User: A helix-borne methionine sits in the site this nanobody faces on the Rho-binding antiterminator from Piscirickettsiaceae.

Target: MPIACDLYSQLELAAMRGQTVELYANNDLRYRGPISTLATEKGKEYLVTPEQQKIPLEEIDRIETLN

Starting nanobody: QVQLQESGGGLEQAGDSLRLSCAASGLTDSTYPAGWFRQAPGKEREFVAYISDDGSTTYYTNSVKGRFTISRDNAKNTVYLQMNSLKPEDTAVYYCARFGPRYQGDDSRLTIYWGQGTQVTVSS

Predicted complex (target, then binder):
Amino acid sequence: MPIACDLYSQLELAAMRGQTVELYANNDLRYRGPISTLATEKGKEYLVTPEQQKIPLEEIDRIETLN
Amino acid sequence: QVQLQESGGGLEQAGDSLRLSCAASGLTDSTYPAGWFRQAPGKEREFVAYISDDGSTTYYTNSVKGRFTISRDNAKNTVYLQMNSLKPEDTAVYYCARFGPRYQGDDSRLTIYWGQGTQVTVSS
Repeated sequence: MPIACDLYSQLELAAMRGQTVELYANNDLRYRGPISTLATEKGKEYLVTPEQQKIPLEEIDRIETLN
Repeated sequence: QVQLQESGGGLEQAGDSLRLSCAASGLTDSTYPAGWFRQAPGKEREFVAYISDDGSTTYYTNSVKGRFTISRDNAKNTVYLQMNSLKPEDTAVYYCARFGPRYQGDDSRLTIYWGQGTQVTVSS
């Protein structure tokens, strides 16, 4: 399931604010940490970490911002 | 090379209105999200307003809701902040921020660009 547009907008804002985020899929924590940037590759969206890992945003249905 | 230029800051009295502009240059595509942030002396930079790439989604910090409006004109690569009912606590340097390609012609990864800031001062 692609990430909902409003959730993606919240991630864009969190990146601008320099916030740490938690990404959930069906209550499973898929990532907790900072955002280096966002990326799209082959039509799929990713969160890029400072360590340059790509966290897929597919299936993410809840985001929490810490701060 | 993407550059952001804020303009429109100044000295105002409480209750007045002011419109800030943020023009982007060096973009071949004007469809990226943008925002306004502000920093008062001795305080951390804080979020003010966000607008999505097509303008359909906006967010505001609580202290400016109903008074400030973010908008954009993508044909001009410009984002605006209309500030009505100004208060002394709105005094700050206002910065625009915008996503854009990290490398020209490569939008698979984005970065955040910041302007130099424009001063807004509101006296009581």

How do they meet?

Advisor: The target's Met16 lies against binder Phe37, Phe99 and Ile112. CDR2 meets the same helix, while CDR3 pairs with a target strand. All structures and outcomes here are computed from models of the interface, not measured. Numbering is sequential along each chain.

User: What does P33L+G35Y do?

Advisor: It is predicted to destabilize the complex. In CDR1, Pro33 rests on target Glu12 and Gly35 grazes target Met16. The variant has no reliable pose, perhaps because the larger side chains crowd the helix.

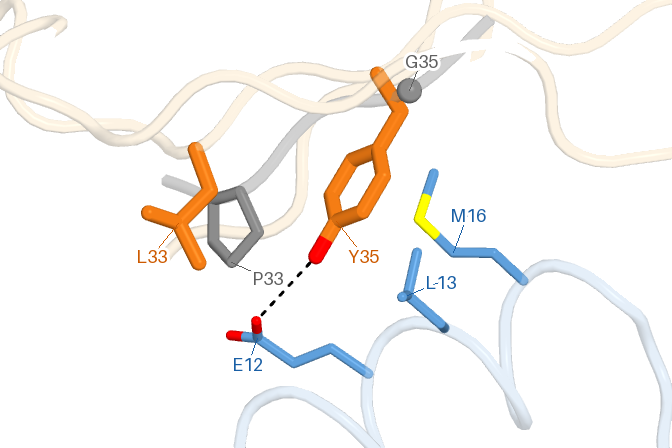
P33L+G35Y near target Glu12, Leu13 and Met16, with old side chains gray, new ones orange and target residues blue. The close-ups each come from a single predicted structure, whose polar contacts are dashed; some don't hold up in repeat predictions, and the text doesn't count them.

User: And G35D+L110S?

Advisor: The predicted effect is strongly negative. Binder Leu110 makes backbone hydrogen bonds to target Thr37 and Leu38, but the variant cannot be placed confidently. Either a charge near target Met16 or the lost leucine could be responsible.

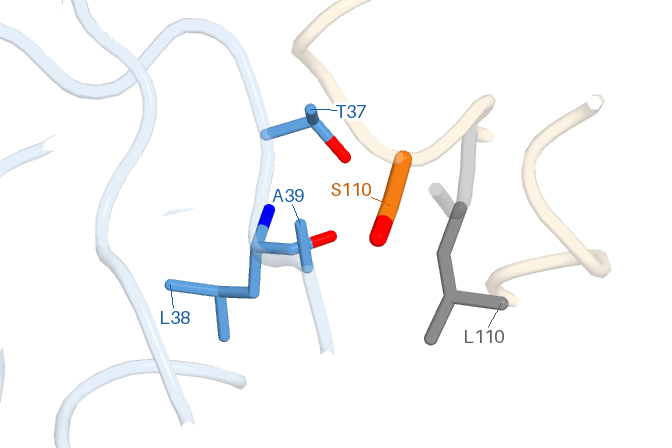
L110S, overlaid on the earlier pose, beside target Thr37, Leu38 and Ala39.

User: Y50E+S52D, in CDR2?

Advisor: This is predicted to destabilize the complex greatly, leaving the pose uncertain. Binder Tyr50 hydrogen-bonds to target Ser9 and Glu12 and covers Leu13, while binder Ser52 skims Ser9. The new acids may repel that glutamate.

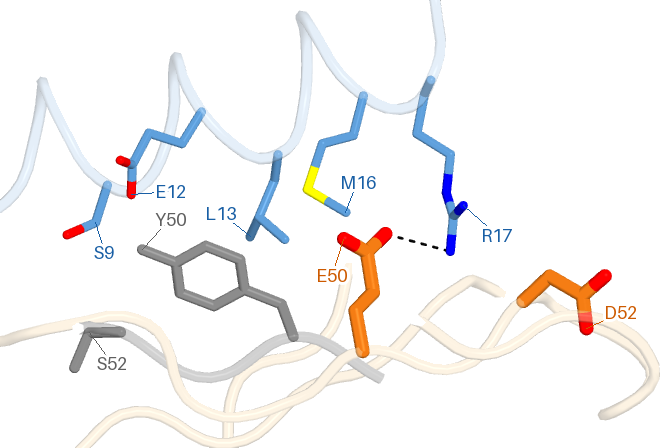
Y50E+S52D with target Ser9, Glu12 and Leu13.

User: F99L+I112L, in CDR3?

Advisor: The pair is predicted to stabilize the complex, so it becomes the template, the design later swaps build on. Leu99 keeps the packing on target Glu12 and Met16; Leu112 keeps Met16 but leaves Ala15. Leucines may fit around the methionine better, though neither swap is isolated.

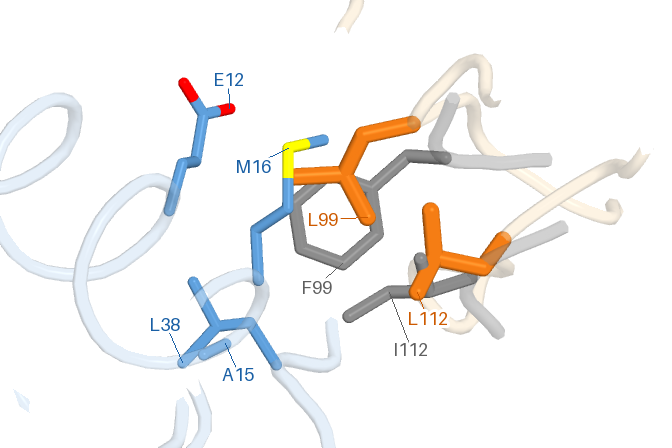
F99L+I112L around target Glu12, Ala15 and Met16.

User: What about Y59W?

Advisor: Its predicted effect is negative. In this template, CDR2's Tyr59 packs against target Leu13, and tryptophan also reaches Ser9 and Gln10. The wider contact does not explain the decline.

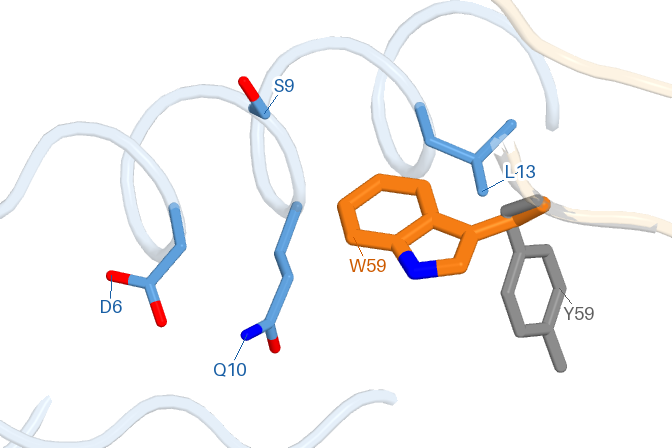
Y59W beside target Ser9, Gln10 and Leu13.

User: S108Y+L112R?

Advisor: The prediction is essentially unchanged, and the template stays. Binder Tyr108 retains serine's backbone bond to target Thr40, adding packing and hydrogen bonding there. Binder Arg112 still lies on target Met16 and also bonds to its backbone, with no net benefit.

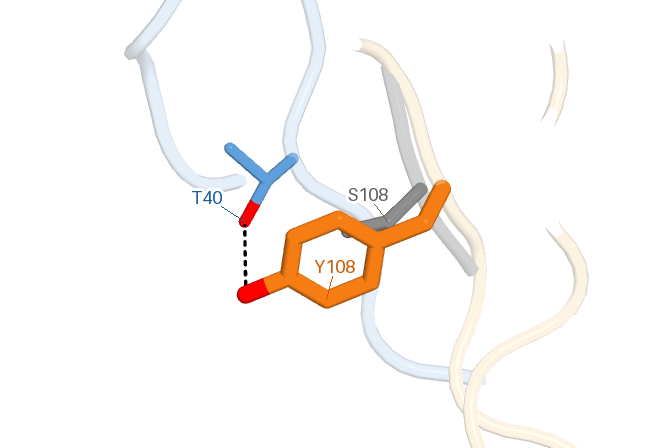
S108Y next to target Thr40.

User: G35M alone?

Advisor: It is predicted to destabilize the complex severely. Glycine only brushes target Met16, and with methionine no dependable pose emerges. This position probably has little room for a side chain.

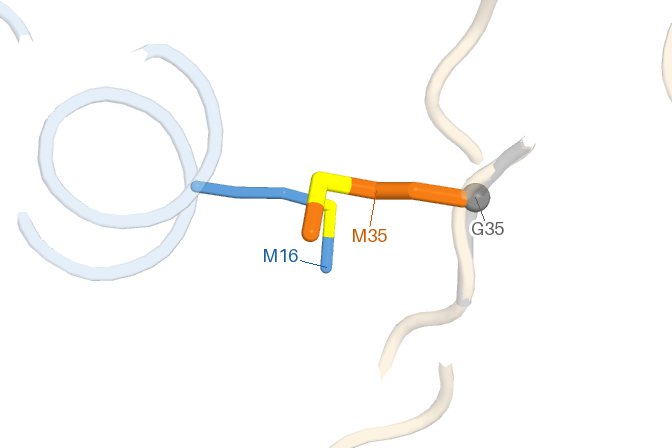
G35M, overlaid on the earlier pose, near target Met16.

User: And P33A?

Advisor: The predicted effect is strongly positive, and Ala33 joins the template. Proline presses against target Glu12, whereas alanine hardly reaches it. Removing the ring may relieve crowding or let CDR1's backbone settle.

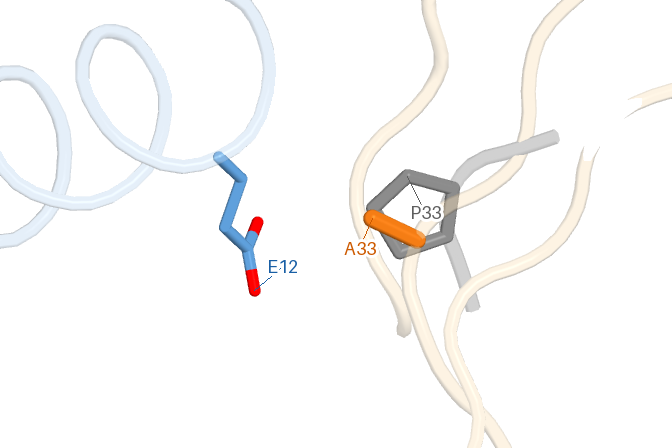
P33A beside target Glu12.

User: How does A33F+Y50S fare?

Advisor: It is predicted to destabilize the complex sharply. Binder Phe33 gains packing on target Glu12 and Leu13, but Ser50 loses tyrosine's hydrogen bonds and most of its contact with the helix. Binder Tyr59 also lets go of target Asp6 and Ser9. A new salt bridge from binder Arg109 to target Glu41 does not compensate.

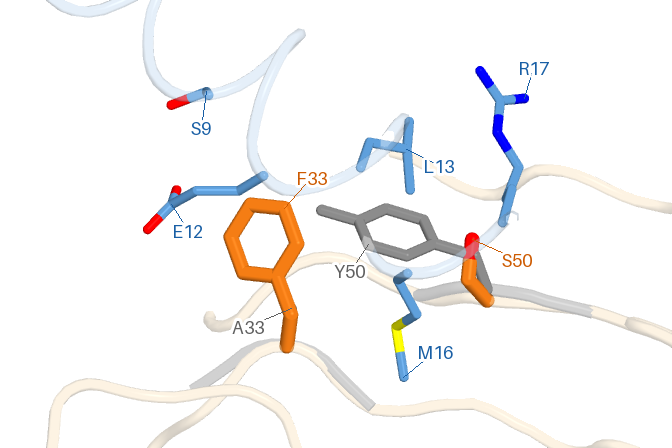
A33F+Y50S facing target Ser9, Glu12, Leu13 and Met16.

User: Y32G+L99M?

Advisor: Here the predicted effect is negative. Binder position 32 has no lasting target contact either way, and Met99, like leucine, meets target Glu12 and Met16. Binder Tyr59 loses target Asp6 and Ser9, suggesting an indirect shift.

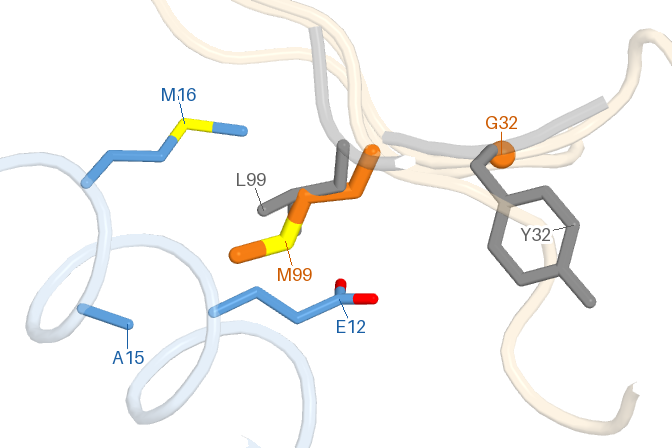
Y32G+L99M with target Glu12, Ala15 and Met16.

User: Y50K+S52N?

Advisor: A large negative effect is predicted, with no trustworthy pose. Binder Ser52 has little contact to lose, but Tyr50 spans target Ser9 to Met16. Acidic, small and basic replacements all fare poorly, which points to the aromatic ring, although each comes with another swap.

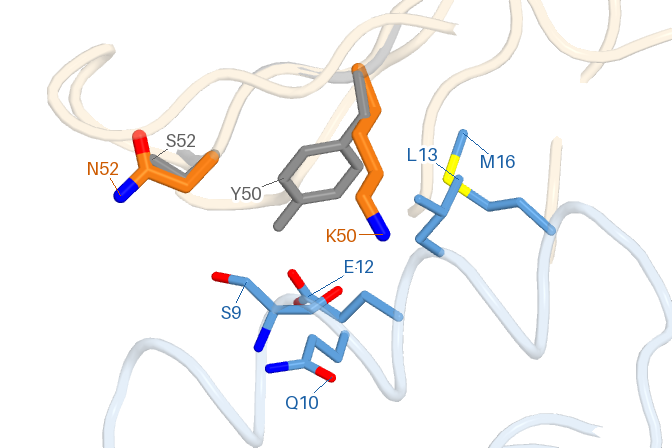
Y50K+S52N, overlaid on the earlier pose, near target Ser9, Glu12 and Leu13.

User: What about T57I+R98L?

Advisor: This variant is predicted to stabilize the complex and becomes the template. In CDR2, Thr57 meets only target Ser9, while isoleucine extends to Cys5 and Asp6. Binder position 98 makes no steady target contact before or after, but binder Arg102 gains a backbone hydrogen bond to target Thr40. Broader nonpolar packing or a resettled CDR3 could account for the gain.

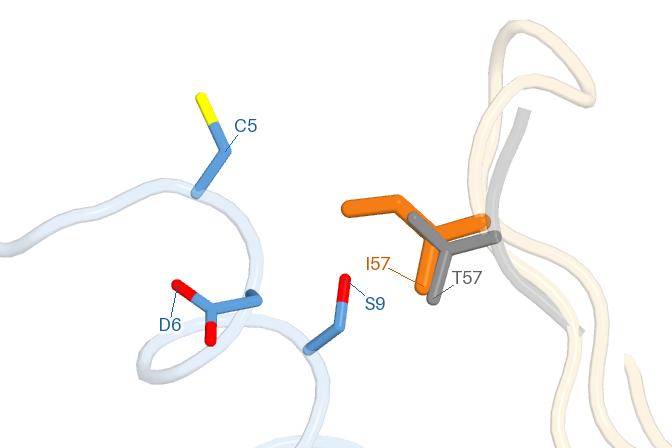
T57I beside target Cys5, Asp6 and Ser9.

User: R102Y?

Advisor: The predicted effect is neutral, so the template keeps arginine. This CDR3 residue touches target Tyr8, bonds to Thr40 and forms a salt bridge with Glu45. Tyrosine holds none of these, so they appear dispensable.

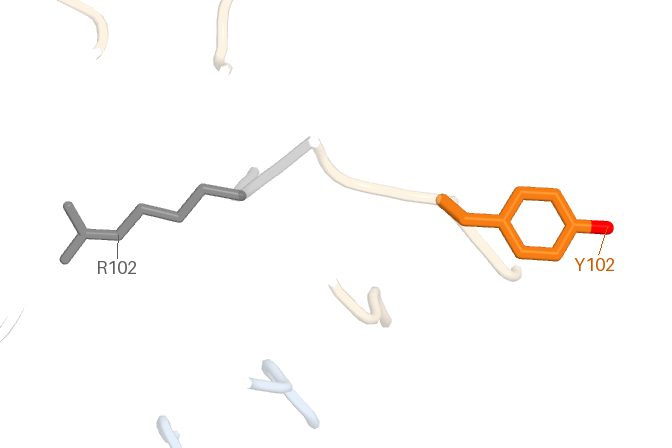
R102Y, with no target residue near enough to draw.

User: L99K?

Advisor: Lysine is predicted to destabilize the complex greatly. It keeps leucine's packing and adds a salt bridge to target Glu12 and a hydrogen bond to Tyr8. Burying a charge beside target Met16 may cost more than those bonds return, and other CDR3 residues lose contacts with target Leu38, Glu41 and Gln52.

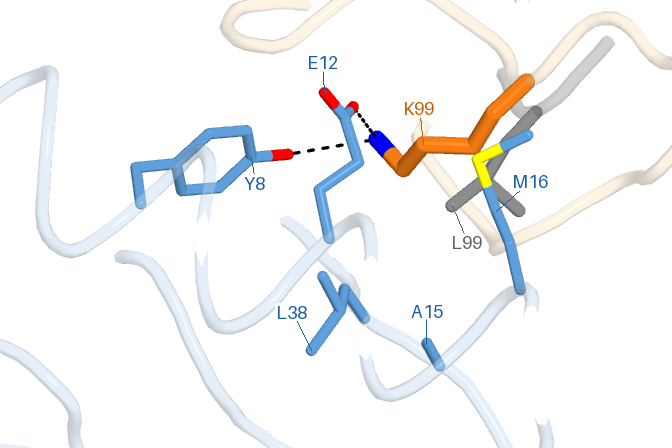
L99K among target Tyr8, Glu12 and Met16.

User: I57M+L99V?

Advisor: The predicted effect is strongly negative. Binder Met57 loses target Cys5, and binder Arg109 loses its bond to target Gln52. Val99 still meets target Glu12 and Met16, but its shorter, branched shape may fit poorly. Either swap could be responsible.

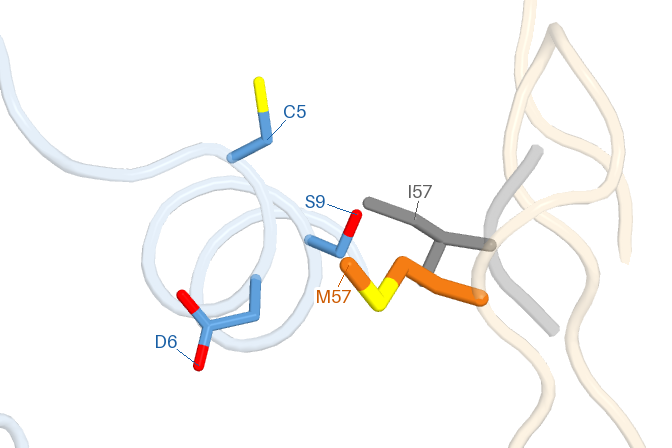
I57M near target Cys5, Asp6 and Ser9.

User: R109Q?

Advisor: Predicted stability holds level, and the template stands. Glutamine keeps arginine's contact with target Thr37 but drops Val48 and Gln52. A new hydrogen bond from binder Tyr103 to target Glu45 may offset that.

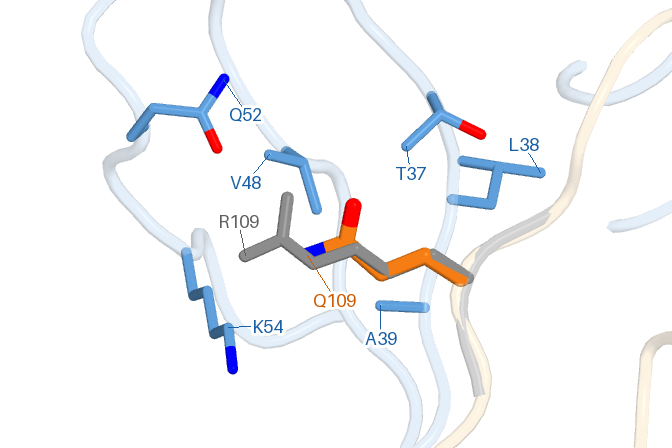
R109Q with target Thr37, Val48 and Gln52.

User: G35R+S52D?

Advisor: These swaps are predicted to destabilize the complex severely, and the nanobody docks differently. Light touches on target Met16 and Ser9 give way to binder Arg35 bonding to the backbone of target Ile35, and binder Asp52 lying on target Gly18. Arginine probably cannot fit the original arrangement.

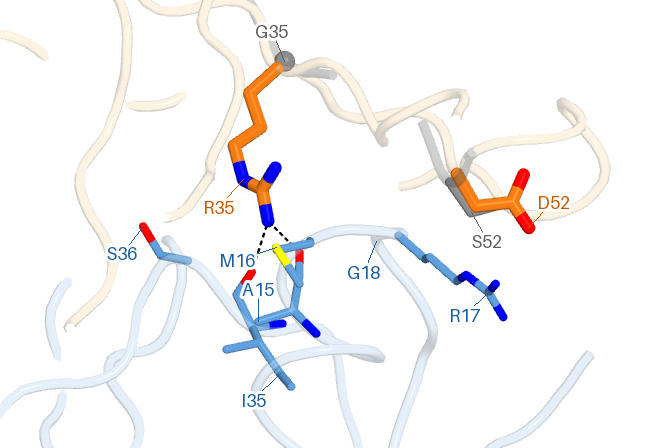
G35R+S52D, with the old binder overlaid on the new pose, near target Met16, Gly18 and Ile35.

User: L99R+R109L?

Advisor: The predicted effect is large and negative. Binder Arg99 adds target Leu38 to leucine's contacts, while binder Leu109 keeps only target Thr37. Glutamine at 109 loses the same contacts harmlessly, so the charge at 99 is the likelier cause.

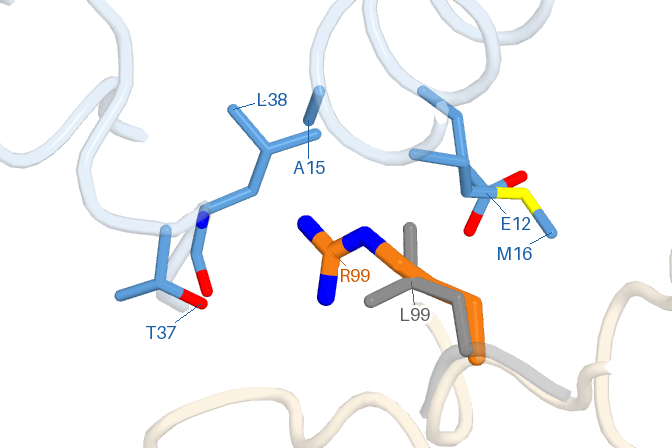
L99R among target Glu12, Met16 and Leu38.

User: D106E+R109S?

Advisor: Little change is predicted, and neither swap is kept. Binder Asp106 grazes target Thr40, whereas glutamate pairs backbones with Lys42. Binder Ser109 trades arginine's contacts for target Ala39, again suggesting a tolerant position.

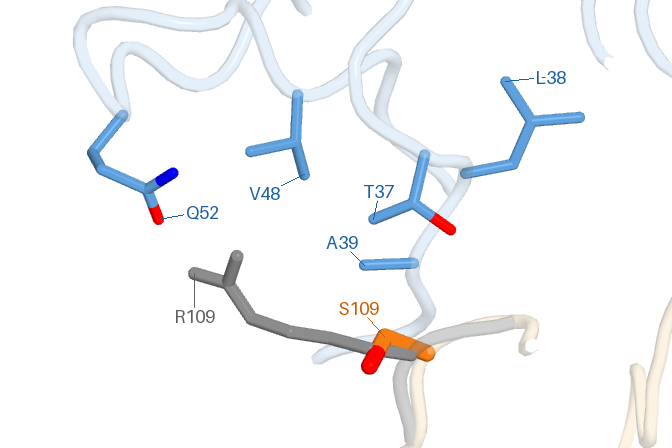
R109S beside target Thr37, Ala39, Val48 and Gln52.

User: Which design comes out best?

Advisor: The template carrying P33A+T57I+R98L+F99L+I112L, predicted to form a far more stable complex than the start, with a confidently modelled interface.

Final nanobody: QVQLQESGGGLEQAGDSLRLSCAASGLTDSTYAAGWFRQAPGKEREFVAYISDDGSITYYTNSVKGRFTISRDNAKNTVYLQMNSLKPEDTAVYYCALLGPRYQGDDSRLTLYWGQGTQVTVSS

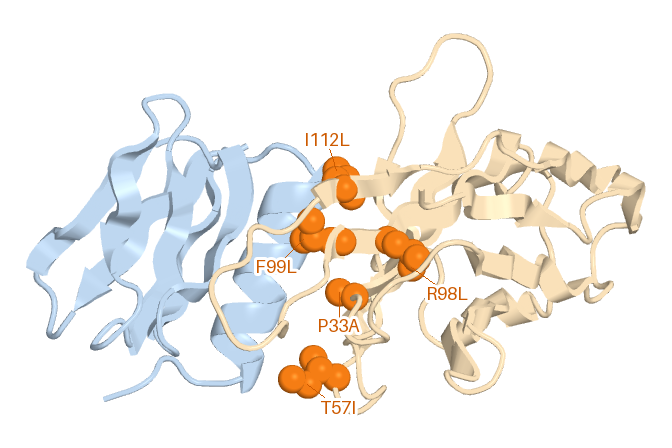
The whole final complex, with the target pale blue, the binder pale orange and side chains changed from the start as orange spheres.

User: What does this target want from a binder?

Advisor: The predictions favor a snug, mostly nonpolar cover over target Leu13 and Met16, supplied by framework Phe37 and Phe47, CDR2 Tyr50 and Tyr59, and CDR3 Leu99 and Leu112. Tyr50 also hydrogen-bonds to target Ser9 and Glu12, and binder Ile57 extends the cover to target Cys5. Along the strand, binder residues 108 and 110 pair backbones with target Thr40 and Leu38, while the side chains at binder 102 and 109 seem replaceable.

They also favor keeping CDR1 small where it faces the helix, with alanine at 33 and glycine at 35. They disfavor tryptophan at binder 59, variants lacking Tyr50, and positive charge at binder 99, even when it forms a salt bridge.